The binder, an antibody Fv, covers a mixed surface of strands and loops, where hydrophobic side chains lie among charged ones and exposed backbone. This surface belongs to a TrkA C-terminal domain protein from Peptoniphilus.

Target sequence: MYEHNVEENGKLKDKLIKDISFPVNLMIVEIDRGTEKIVPKGDTKLMSGDKLLVIAPKGDFYKVVEYFKD

Starting design: VH: EVKLQESGPSLVKPSQTLSLTCSVTGDSDDYSLWSWIRQFPGNRLEYMGFVLSSGNAYYNPSLKSRISITRDTSKNQYYLDLNSVTTEDTAVYYCANILDFYWGQGTTVTVSS VL: DIELTQSPATLSVTPGNSVSISCRASQSLEGSNSNRFLFWYQQKSHESPRLLIKYLNELESGIPSRFSGSGSGTDFTLSINSVETEDLAVYFCQQFVQNILTFGGGTKLEIK

Folding the sequences together gives this model.
Amino acid sequence: MYEHNVEENGKLKDKLIKDISFPVNLMIVEIDRGTEKIVPKGDTKLMSGDKLLVIAPKGDFYKVVEYFKD
Amino acid sequence: EVKLQESGPSLVKPSQTLSLTCSVTGDSDDYSLWSWIRQFPGNRLEYMGFVLSSGNAYYNPSLKSRISITRDTSKNQYYLDLNSVTTEDTAVYYCANILDFYWGQGTTVTVSS
Amino acid sequence: DIELTQSPATLSVTPGNSVSISCRASQSLEGSNSNRFLFWYQQKSHESPRLLIKYLNELESGIPSRFSGSGSGTDFTLSINSVETEDLAVYFCQQFVQNILTFGGGTKLEIK
């Protein structure tokens, strides 16, 4: 599992989860939005400052890191 | 190699709380999805919930008012408490790590007067 | 809630023949790679479930290549080519979406 912070200038800002095509077997299982923790749905919009808890197969870790860098 | 072992009572009376322990041996990741799953007579499997290393737990909505899953990292154990049991809670209870695909052997719990 | 419906409930097959087991989701497994978090298990009598297929179509290590998984959207299939007598078991599909794990009702494979 990996954490990712949604950046103000990042590619995920303001995207609905259902509209994102992830390149590896990953899933967002939790969004920490400061005052609350959210179970994401397809229509959940990602916002700047969101902390994403991500799961993926062990062998795909660096692919997950690479995806979230860009 | 990770091994999971369920322990607890095999017989519980209606209205009581069912309490089970999962003991984990071997190396495990801090971010594993440690879960409880039960299998009713007739083979139906039901996911009960999981707990994260953070202590955050996520439950099957059908159980949400009756269930608690907690962990003790110092003992490498995690726990199931199921309140107000009825005969319909009679099942084989498994502890499992779903992402790494480890399952315990299961423990049979009968709820009966 | 997403429900998984397996069909048939029971299959009886002569060794050497091929079978398919269906798993249907009550709603599409879309967004956030939800289709990829679909798994197949084999359970023999008096044993815990054993993983066969992970992430929709990836064969688990040590599982014979006669097992394969496929599907998308709401319809998923476990295929067993040239069934062997040791394949006597109950087979389950399982999905993980929105922090909920759902299992199919199981398909019992009997050998003639």

Every structure and binding effect here is computed, with outcomes taken from a model's rating of the interface rather than from experiment. Residues are numbered sequentially along each chain, without an antibody numbering scheme. Each candidate is made from and compared with the baseline, the best design so far.

## Candidate 1

What happens with heavy-chain leucine 99 to valine, plus light-chain asparagine 33 and asparagine 99 each to phenylalanine? The leucine rests on target Ile55. The asparagines hydrogen-bond to target backbone, Asn33 at Val24 and Leu26, Asn99 at Val29.

Result: The candidate ranks far worse, with no reliable pose. Phenylalanine side chains cannot make those hydrogen bonds, a plausible cause.

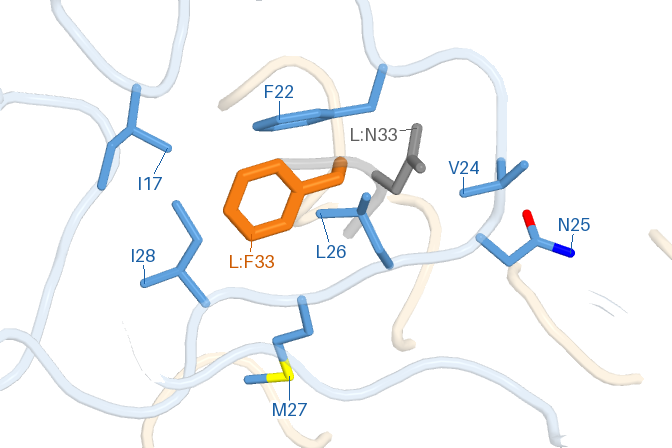
Light-chain asparagine 33 to phenylalanine near target Phe22, Val24 and Leu26, with the old side chain gray, the new one orange and target residues blue. Each close-up shows one of several predicted models, with close polar atoms joined by dashes; the discussion ignores those that don't recur across predictions.

## Candidate 2

What about heavy-chain serine 32 to threonine and light-chain serine 32 to tyrosine? The first serine grazes target Met1, the second the patch around target Phe22 and Met27.

Result: The ranking hardly moves, and the baseline stays. The threonine makes no lasting contact. The tyrosine lies against target Ile17 and Met27 and hydrogen-bonds to the backbone of Ile28 and Pro40. Light-chain Asn33 loses its bond to target Leu26, so gains and losses may cancel.

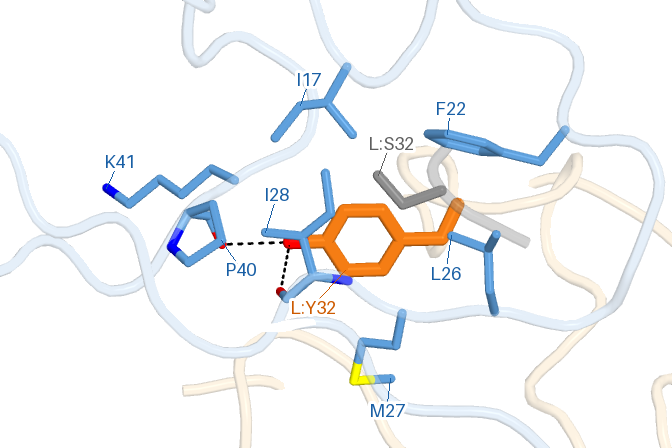
Light-chain serine 32 to tyrosine beside target Ile17, Met27, Ile28 and Pro40.

## Candidate 3

How do heavy-chain serine 32 to asparagine, heavy-chain tyrosine 58 to phenylalanine and light-chain tyrosine 55 to asparagine fare? Ser32 brushes target Met1, Tyr58 hydrogen-bonds to target Glu30 and touches Val39, and Tyr55 covers target Asn25 and Pro57.

Result: They come out behind in the prediction, and the pose is uncertain. Losing the hydroxyl that reaches target Glu30, or the ring over Pro57, could be responsible.

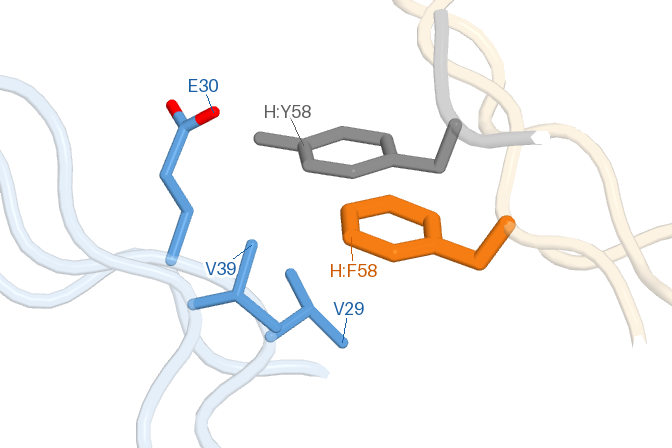
Heavy-chain tyrosine 58 to phenylalanine near target Glu30 and Val39.

## Candidate 4

What follows from heavy-chain asparagine 56 to arginine, light-chain serine 34 to glycine and light-chain asparagine 99 to threonine? Asn56 hydrogen-bonds to target Glu30 beside Lys37, Ser34 skims target Met27, and Asn99 bonds to target Val29's backbone.

Result: The candidate ranks level with the baseline and is set aside. In a shifted pose, the arginine forms a salt bridge with target Glu30 but approaches Lys37, whose like charge may offset the benefit. The threonine touches target Val29 without the hydrogen bond.

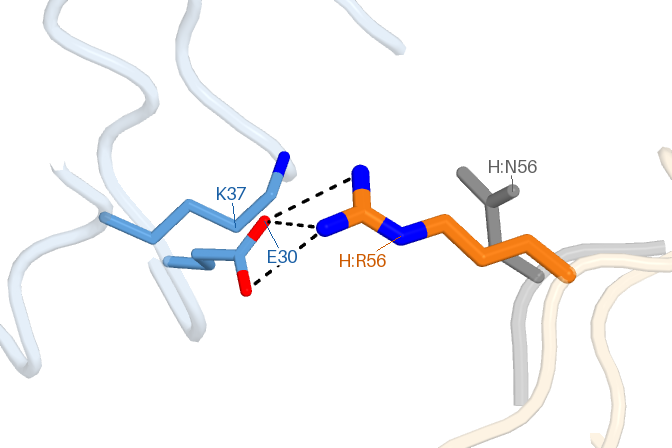
Heavy-chain asparagine 56 to arginine by target Glu30 and Lys37, with the old binder laid onto the new pose.

## Candidate 5

What if heavy-chain serine 32 to asparagine joins light-chain asparagine 33 to aspartate and phenylalanine 37 to tyrosine? Ser32 brushes target Met1, Asn33 bonds to target backbone, and Phe37 lies across target Asn25, Leu26 and Met27.

Result: The modelled interaction gets weaker. The aspartate loses steady contact, and the tyrosine only grazes target Asn25. Aspartate lacks asparagine's hydrogen-bond donor, which may be what this stretch of backbone needs.

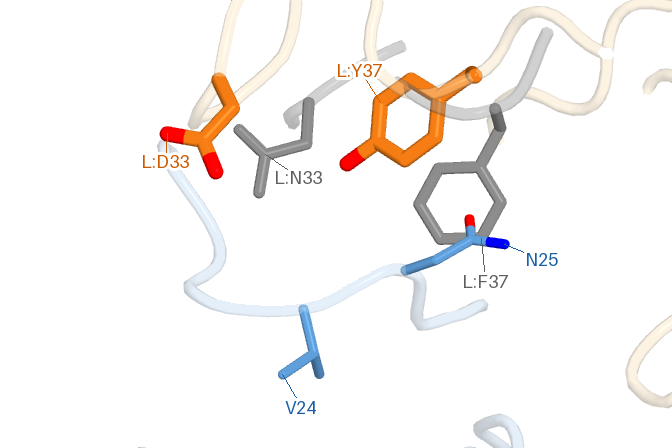
Light-chain phenylalanine 37 to tyrosine and asparagine 33 to aspartate near target Val24 and Asn25, with the old binder laid onto the new pose.

## Candidate 6

What comes of heavy-chain tyrosine 31 to serine, heavy-chain aspartate 100 to tyrosine and light-chain arginine 36 to lysine? Tyr31 leans on target Met1, Asp100 just reaches target Lys58, and Arg36 hydrogen-bonds to target Asn25.

Result: By the score it is about a tie, so nothing is kept. The serine bonds to target Met1's backbone, and the new tyrosine meets target Pro57 and Lys58's backbone. The lysine lets go of target Asn25, perhaps cancelling those gains.

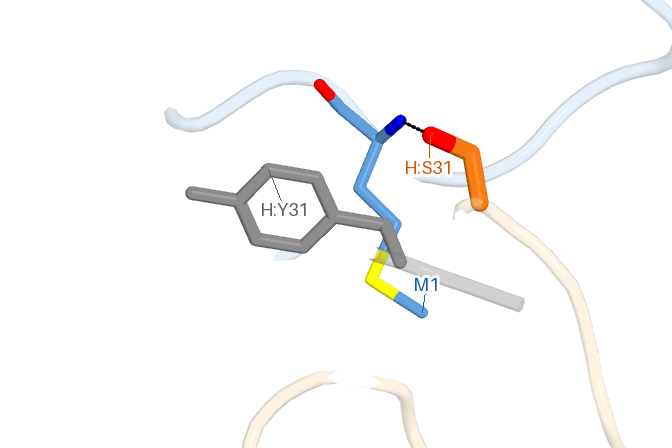
Heavy-chain tyrosine 31 to serine beside target Met1.

## Candidate 7

How does the design take heavy-chain tyrosine 58 to arginine, heavy-chain aspartate 100 to glutamine and light-chain asparagine 33 to serine? The originals meet target Glu30 and Val39, the edge of Lys58, and the Val24 and Leu26 backbone, respectively.

Result: It ranks worse, without a trustworthy pose. Serine may be too short to replace asparagine's bonds, though either other swap could contribute.

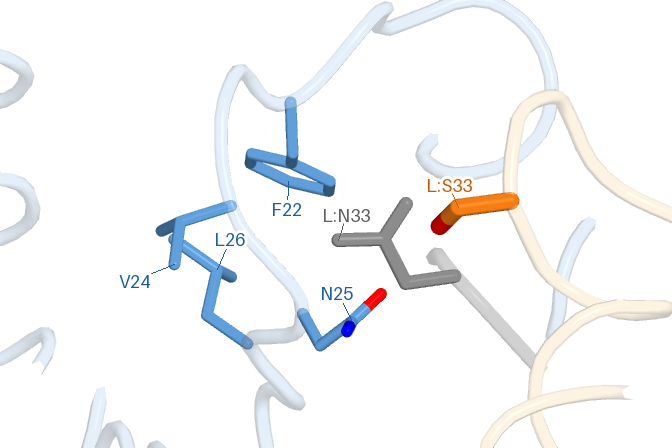
Light-chain asparagine 33 to serine near target Phe22, Val24 and Leu26.

## Candidate 8

What do heavy-chain aspartate 100 to glutamate and light-chain glutamine 98 to glutamate do? Asp100 makes slight contact with target Lys58, while Gln98 lies against target Lys41.

Result: The modelled interaction gets stronger, and both swaps enter the baseline. Glu100 lies along target Lys58 and hydrogen-bonds to its backbone, while Glu98 stays against target Lys41. Longer reach at one lysine and opposite charge at the other may both help, although neither swap shows a salt bridge.

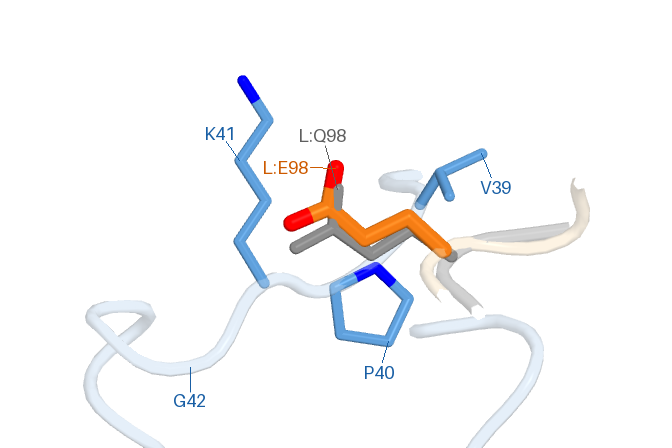
Light-chain glutamine 98 to glutamate beside target Lys41.

## Candidate 9

What about heavy-chain aspartate 30 to tyrosine, heavy-chain leucine 52 to glutamine and light-chain arginine 36 to proline? Asp30 shares a backbone hydrogen bond with target Met1, Leu52 presses against that methionine, and Arg36 here only skims target Asn25.

Result: The candidate falls far behind in the prediction, with no dependable pose. Glutamine may suit the hydrophobic methionine poorly, and proline could distort the light-chain loop.

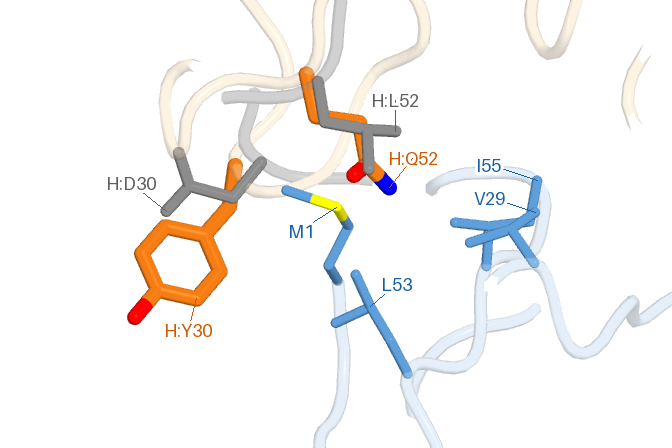
Heavy-chain leucine 52 to glutamine and aspartate 30 to tyrosine near target Met1, Leu53 and Ile55, with the variant laid onto the earlier pose.

## Candidate 10

What happens with light-chain tyrosine 55 to lysine and glutamate 98 to lysine? Tyr55 covers target Asn25 and Pro57, and Glu98 adjoins target Lys41.

Result: The pair is far inferior by the score, and its placement is unresolved. Repulsion from target Lys41 is plausible, as is a cost for removing the aromatic ring.

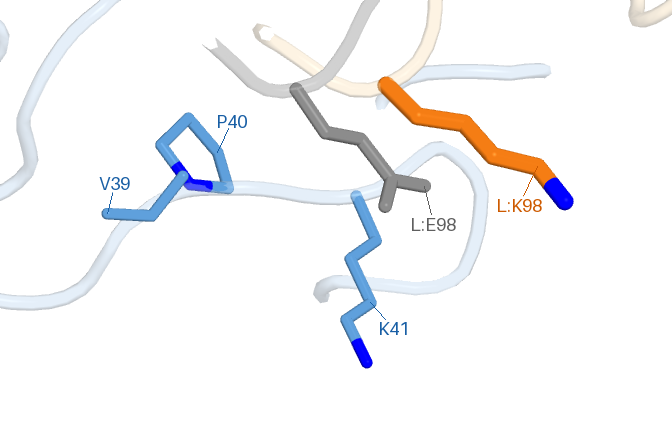
Light-chain glutamate 98 to lysine near target Lys41, with the variant laid onto the earlier pose.

## Candidate 11

How do heavy-chain tyrosine 31 to serine, heavy-chain asparagine 56 to serine and light-chain serine 34 to alanine fare? Tyr31 touches target Met1 and Phe61, Asn56 hydrogen-bonds to target Glu30, and Ser34 has no lasting contact.

Result: The candidate ranks better and becomes the baseline. Ser31 bonds to target Met1's backbone, Ser56 bonds to both target Glu30 and Lys37, and Ala34 grazes target Met27. A hydroxyl can donate and accept hydrogen bonds, which may suit that oppositely charged pair, though no swap is isolated.

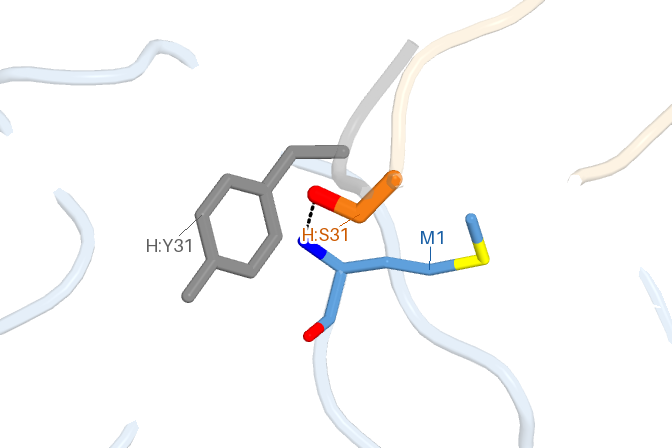
Heavy-chain tyrosine 31 to serine by target Met1, with the old binder laid onto the new pose.

## Candidate 12

What follows from heavy-chain serine 31 to phenylalanine and light-chain arginine 36 to histidine? Ser31 hydrogen-bonds to target Met1's backbone, and Arg36 to target Asn25.

Result: The candidate is inferior by the score. Histidine preserves the Asn25 bond. Phenylalanine touches target Met1 and Phe61 but gives up the backbone bond, and heavy-chain Ser56 loses target Lys37. The added packing apparently fails to compensate.

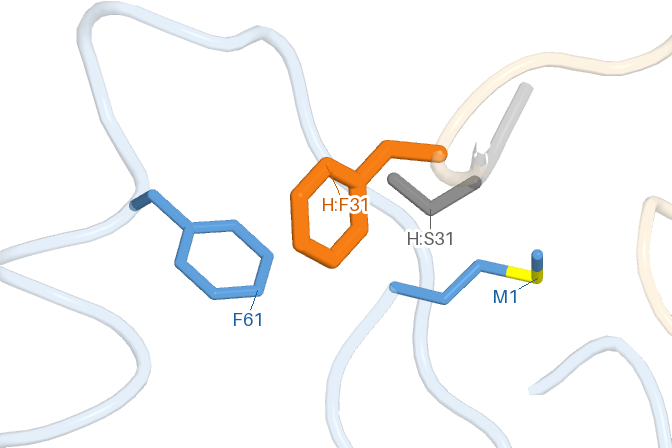
Heavy-chain serine 31 to phenylalanine beside target Met1 and Phe61.

## Candidate 13

What if the light chain takes glutamate 58 to glutamine, phenylalanine 96 to tyrosine and glutamate 98 to proline? The originals hydrogen-bond to target Asn25, rest on Met27 and adjoin Lys41, respectively.

Result: It ranks far worse. The pose shifts, and although the tyrosine keeps target Met27, the glutamine loses Asn25 and the proline leaves Lys41. Hydrogen bonds from heavy-chain Ser56 and light-chain Asn99 also vanish, suggesting disruption across the interface.

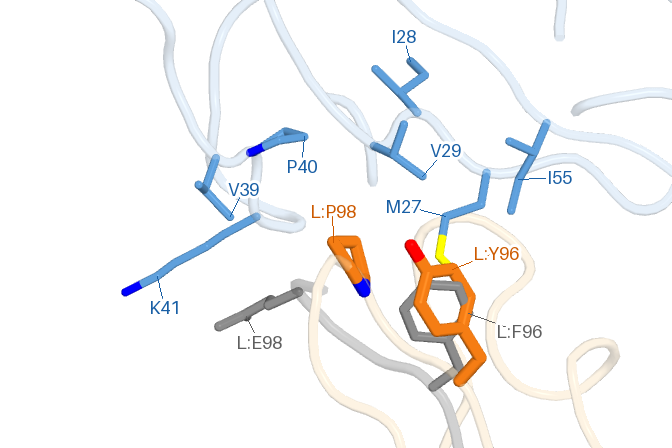
Light-chain glutamate 98 to proline and phenylalanine 96 to tyrosine near target Met27, Pro40 and Lys41.

## Candidate 14

What do light-chain glycine 31 to threonine and glutamate 98 to aspartate do? Gly31 brushes target Lys18, and Glu98 lies against target Lys41.

Result: They come out behind in the prediction. Both contacts persist, while heavy-chain Ser56 loses its bond to target Lys37. Aspartate's shorter reach or the loss of glycine's flexibility might matter, but the contacts do not decide.

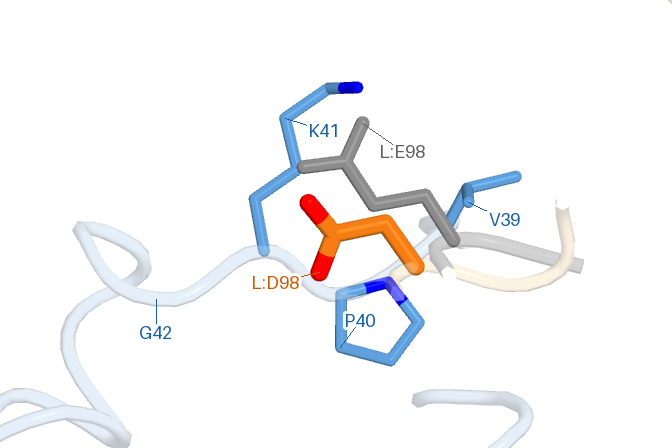
Light-chain glutamate 98 to aspartate beside target Lys41.

## Candidate 15

How about light-chain glycine 31 to isoleucine, phenylalanine 96 to histidine and glutamate 98 to serine? These positions face target Lys18, Met27 and Lys41, respectively.

Result: The modelled interaction gets much weaker, and no convincing pose emerges. A more polar ring may suit target Met27 poorly, and serine offers Lys41 no opposite charge.

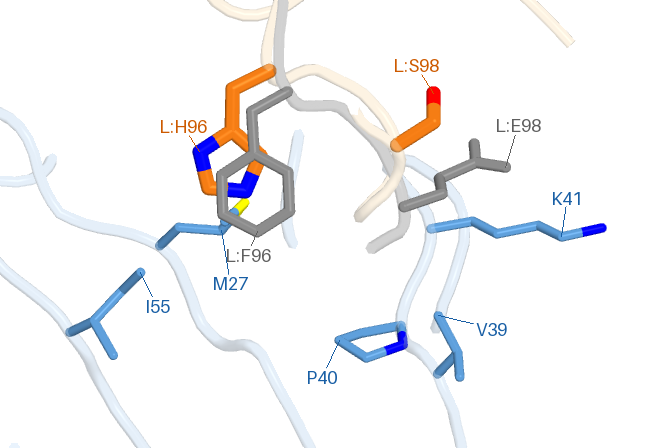
Light-chain glutamate 98 to serine and phenylalanine 96 to histidine near target Met27 and Lys41, with the variant laid onto the earlier pose.

## Candidate 16

What comes of heavy-chain serine 31 to glycine and light-chain asparagine 99 to aspartate? Both originals hydrogen-bond to target backbone, at Met1 and Val29 respectively.

Result: The candidate ranks far worse. Both bonds disappear, though the aspartate still touches target Val39. Threonine also lost the Val29 bond in candidate 4 without a net drop, so aspartate's charge or the glycine may add to the cost.

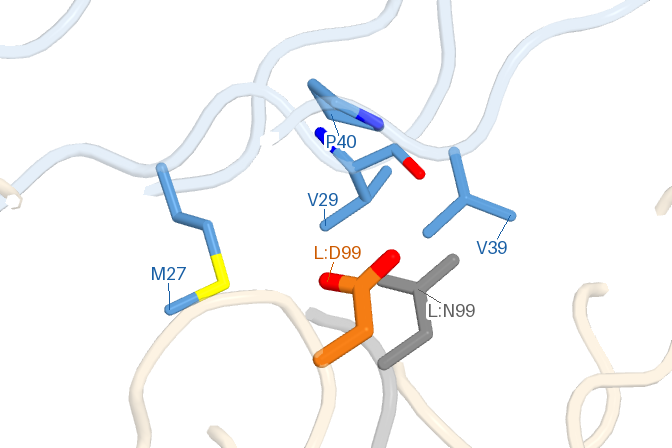
Light-chain asparagine 99 to aspartate near target Val29 and Val39.

## Candidate 17

What happens with heavy-chain serine 53 to tyrosine, light-chain asparagine 35 to arginine and light-chain glutamate 98 to aspartate? Only Glu98 has a steady partner, target Lys41.

Result: The prediction puts this candidate far behind. Neither the tyrosine nor the arginine engages the target, while the aspartate keeps Lys41 and adds a bond to target Gly42's backbone. These contacts leave the drop unexplained.

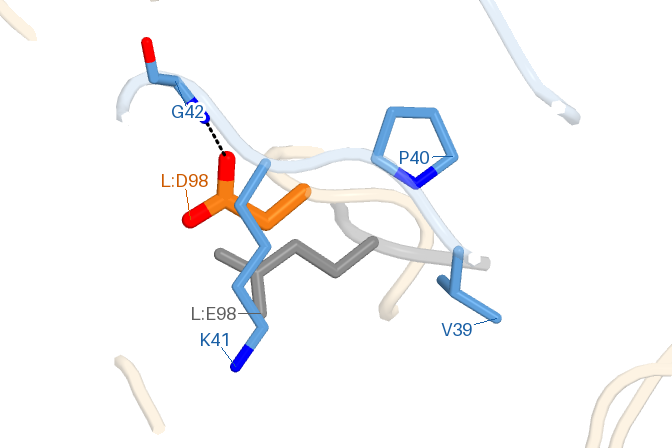
Light-chain glutamate 98 to aspartate by target Lys41 and Gly42.

## Candidate 18

How do heavy-chain serine 54 to threonine, heavy-chain alanine 57 to valine and light-chain leucine 38 to phenylalanine fare? None of the originals steadily touches the target.

Result: The candidate is superior by the score, and all three swaps are kept. Thr54 reaches target Leu53, plausibly through its added methyl group. Val57 and Phe38 make no lasting target contact, so any effect is probably indirect. Light-chain Ser32 gains a bond to target Ile28's backbone, and heavy-chain Ser32 replaces Ser31 against target Met1.

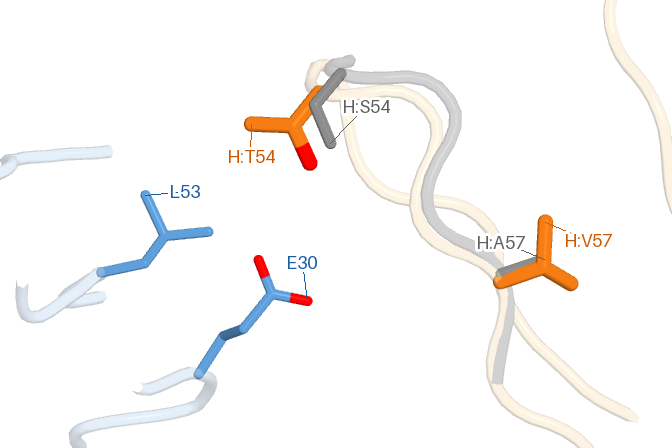
Heavy-chain serine 54 to threonine and alanine 57 to valine near target Glu30 and Leu53.

## What the predictions favor

Candidate 18 is the best overall, carrying the swaps from candidates 8 and 11 with its own. It ranks far better than the start, with a moderately confident predicted interface.

Final design: VH: EVKLQESGPSLVKPSQTLSLTCSVTGDSDDSSLWSWIRQFPGNRLEYMGFVLSTGSVYYNPSLKSRISITRDTSKNQYYLDLNSVTTEDTAVYYCANILEFYWGQGTTVTVSS VL: DIELTQSPATLSVTPGNSVSISCRASQSLEGSNANRFFFWYQQKSHESPRLLIKYLNELESGIPSRFSGSGSGTDFTLSINSVETEDLAVYFCQQFVENILTFGGGTKLEIK

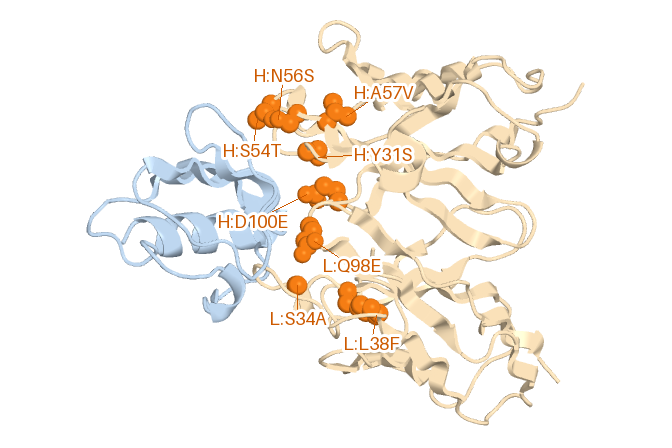
The final complex, with the target pale blue, the binder pale orange and side chains that differ from the start as orange spheres.

Because swaps came in groups, the lessons for single positions are inferences. The predictions favor hydrophobic cover for target Met27, Val29 and Ile55, supplied by light-chain Phe37 and Phe96 and heavy-chain Leu33 and Leu99. Heavy-chain Leu52 and Thr54 extend it to target Met1 and Leu53, and light-chain Tyr55 covers target Pro57.

They also favor neutral amides at light-chain 33 and 99 for the target's exposed backbone, and hydroxyls at heavy-chain 56 and 58 for target Glu30. Glutamates at light-chain 98 and heavy-chain 100 suit target Lys41 and Lys58, while light-chain Arg36 and Glu58 hydrogen-bond to target Asn25.

The changes to avoid, by these predictions, are charge or bulky rings in place of those two asparagines, more polar rings at light-chain 37 and 96, and a shorter or positive side chain facing target Lys41.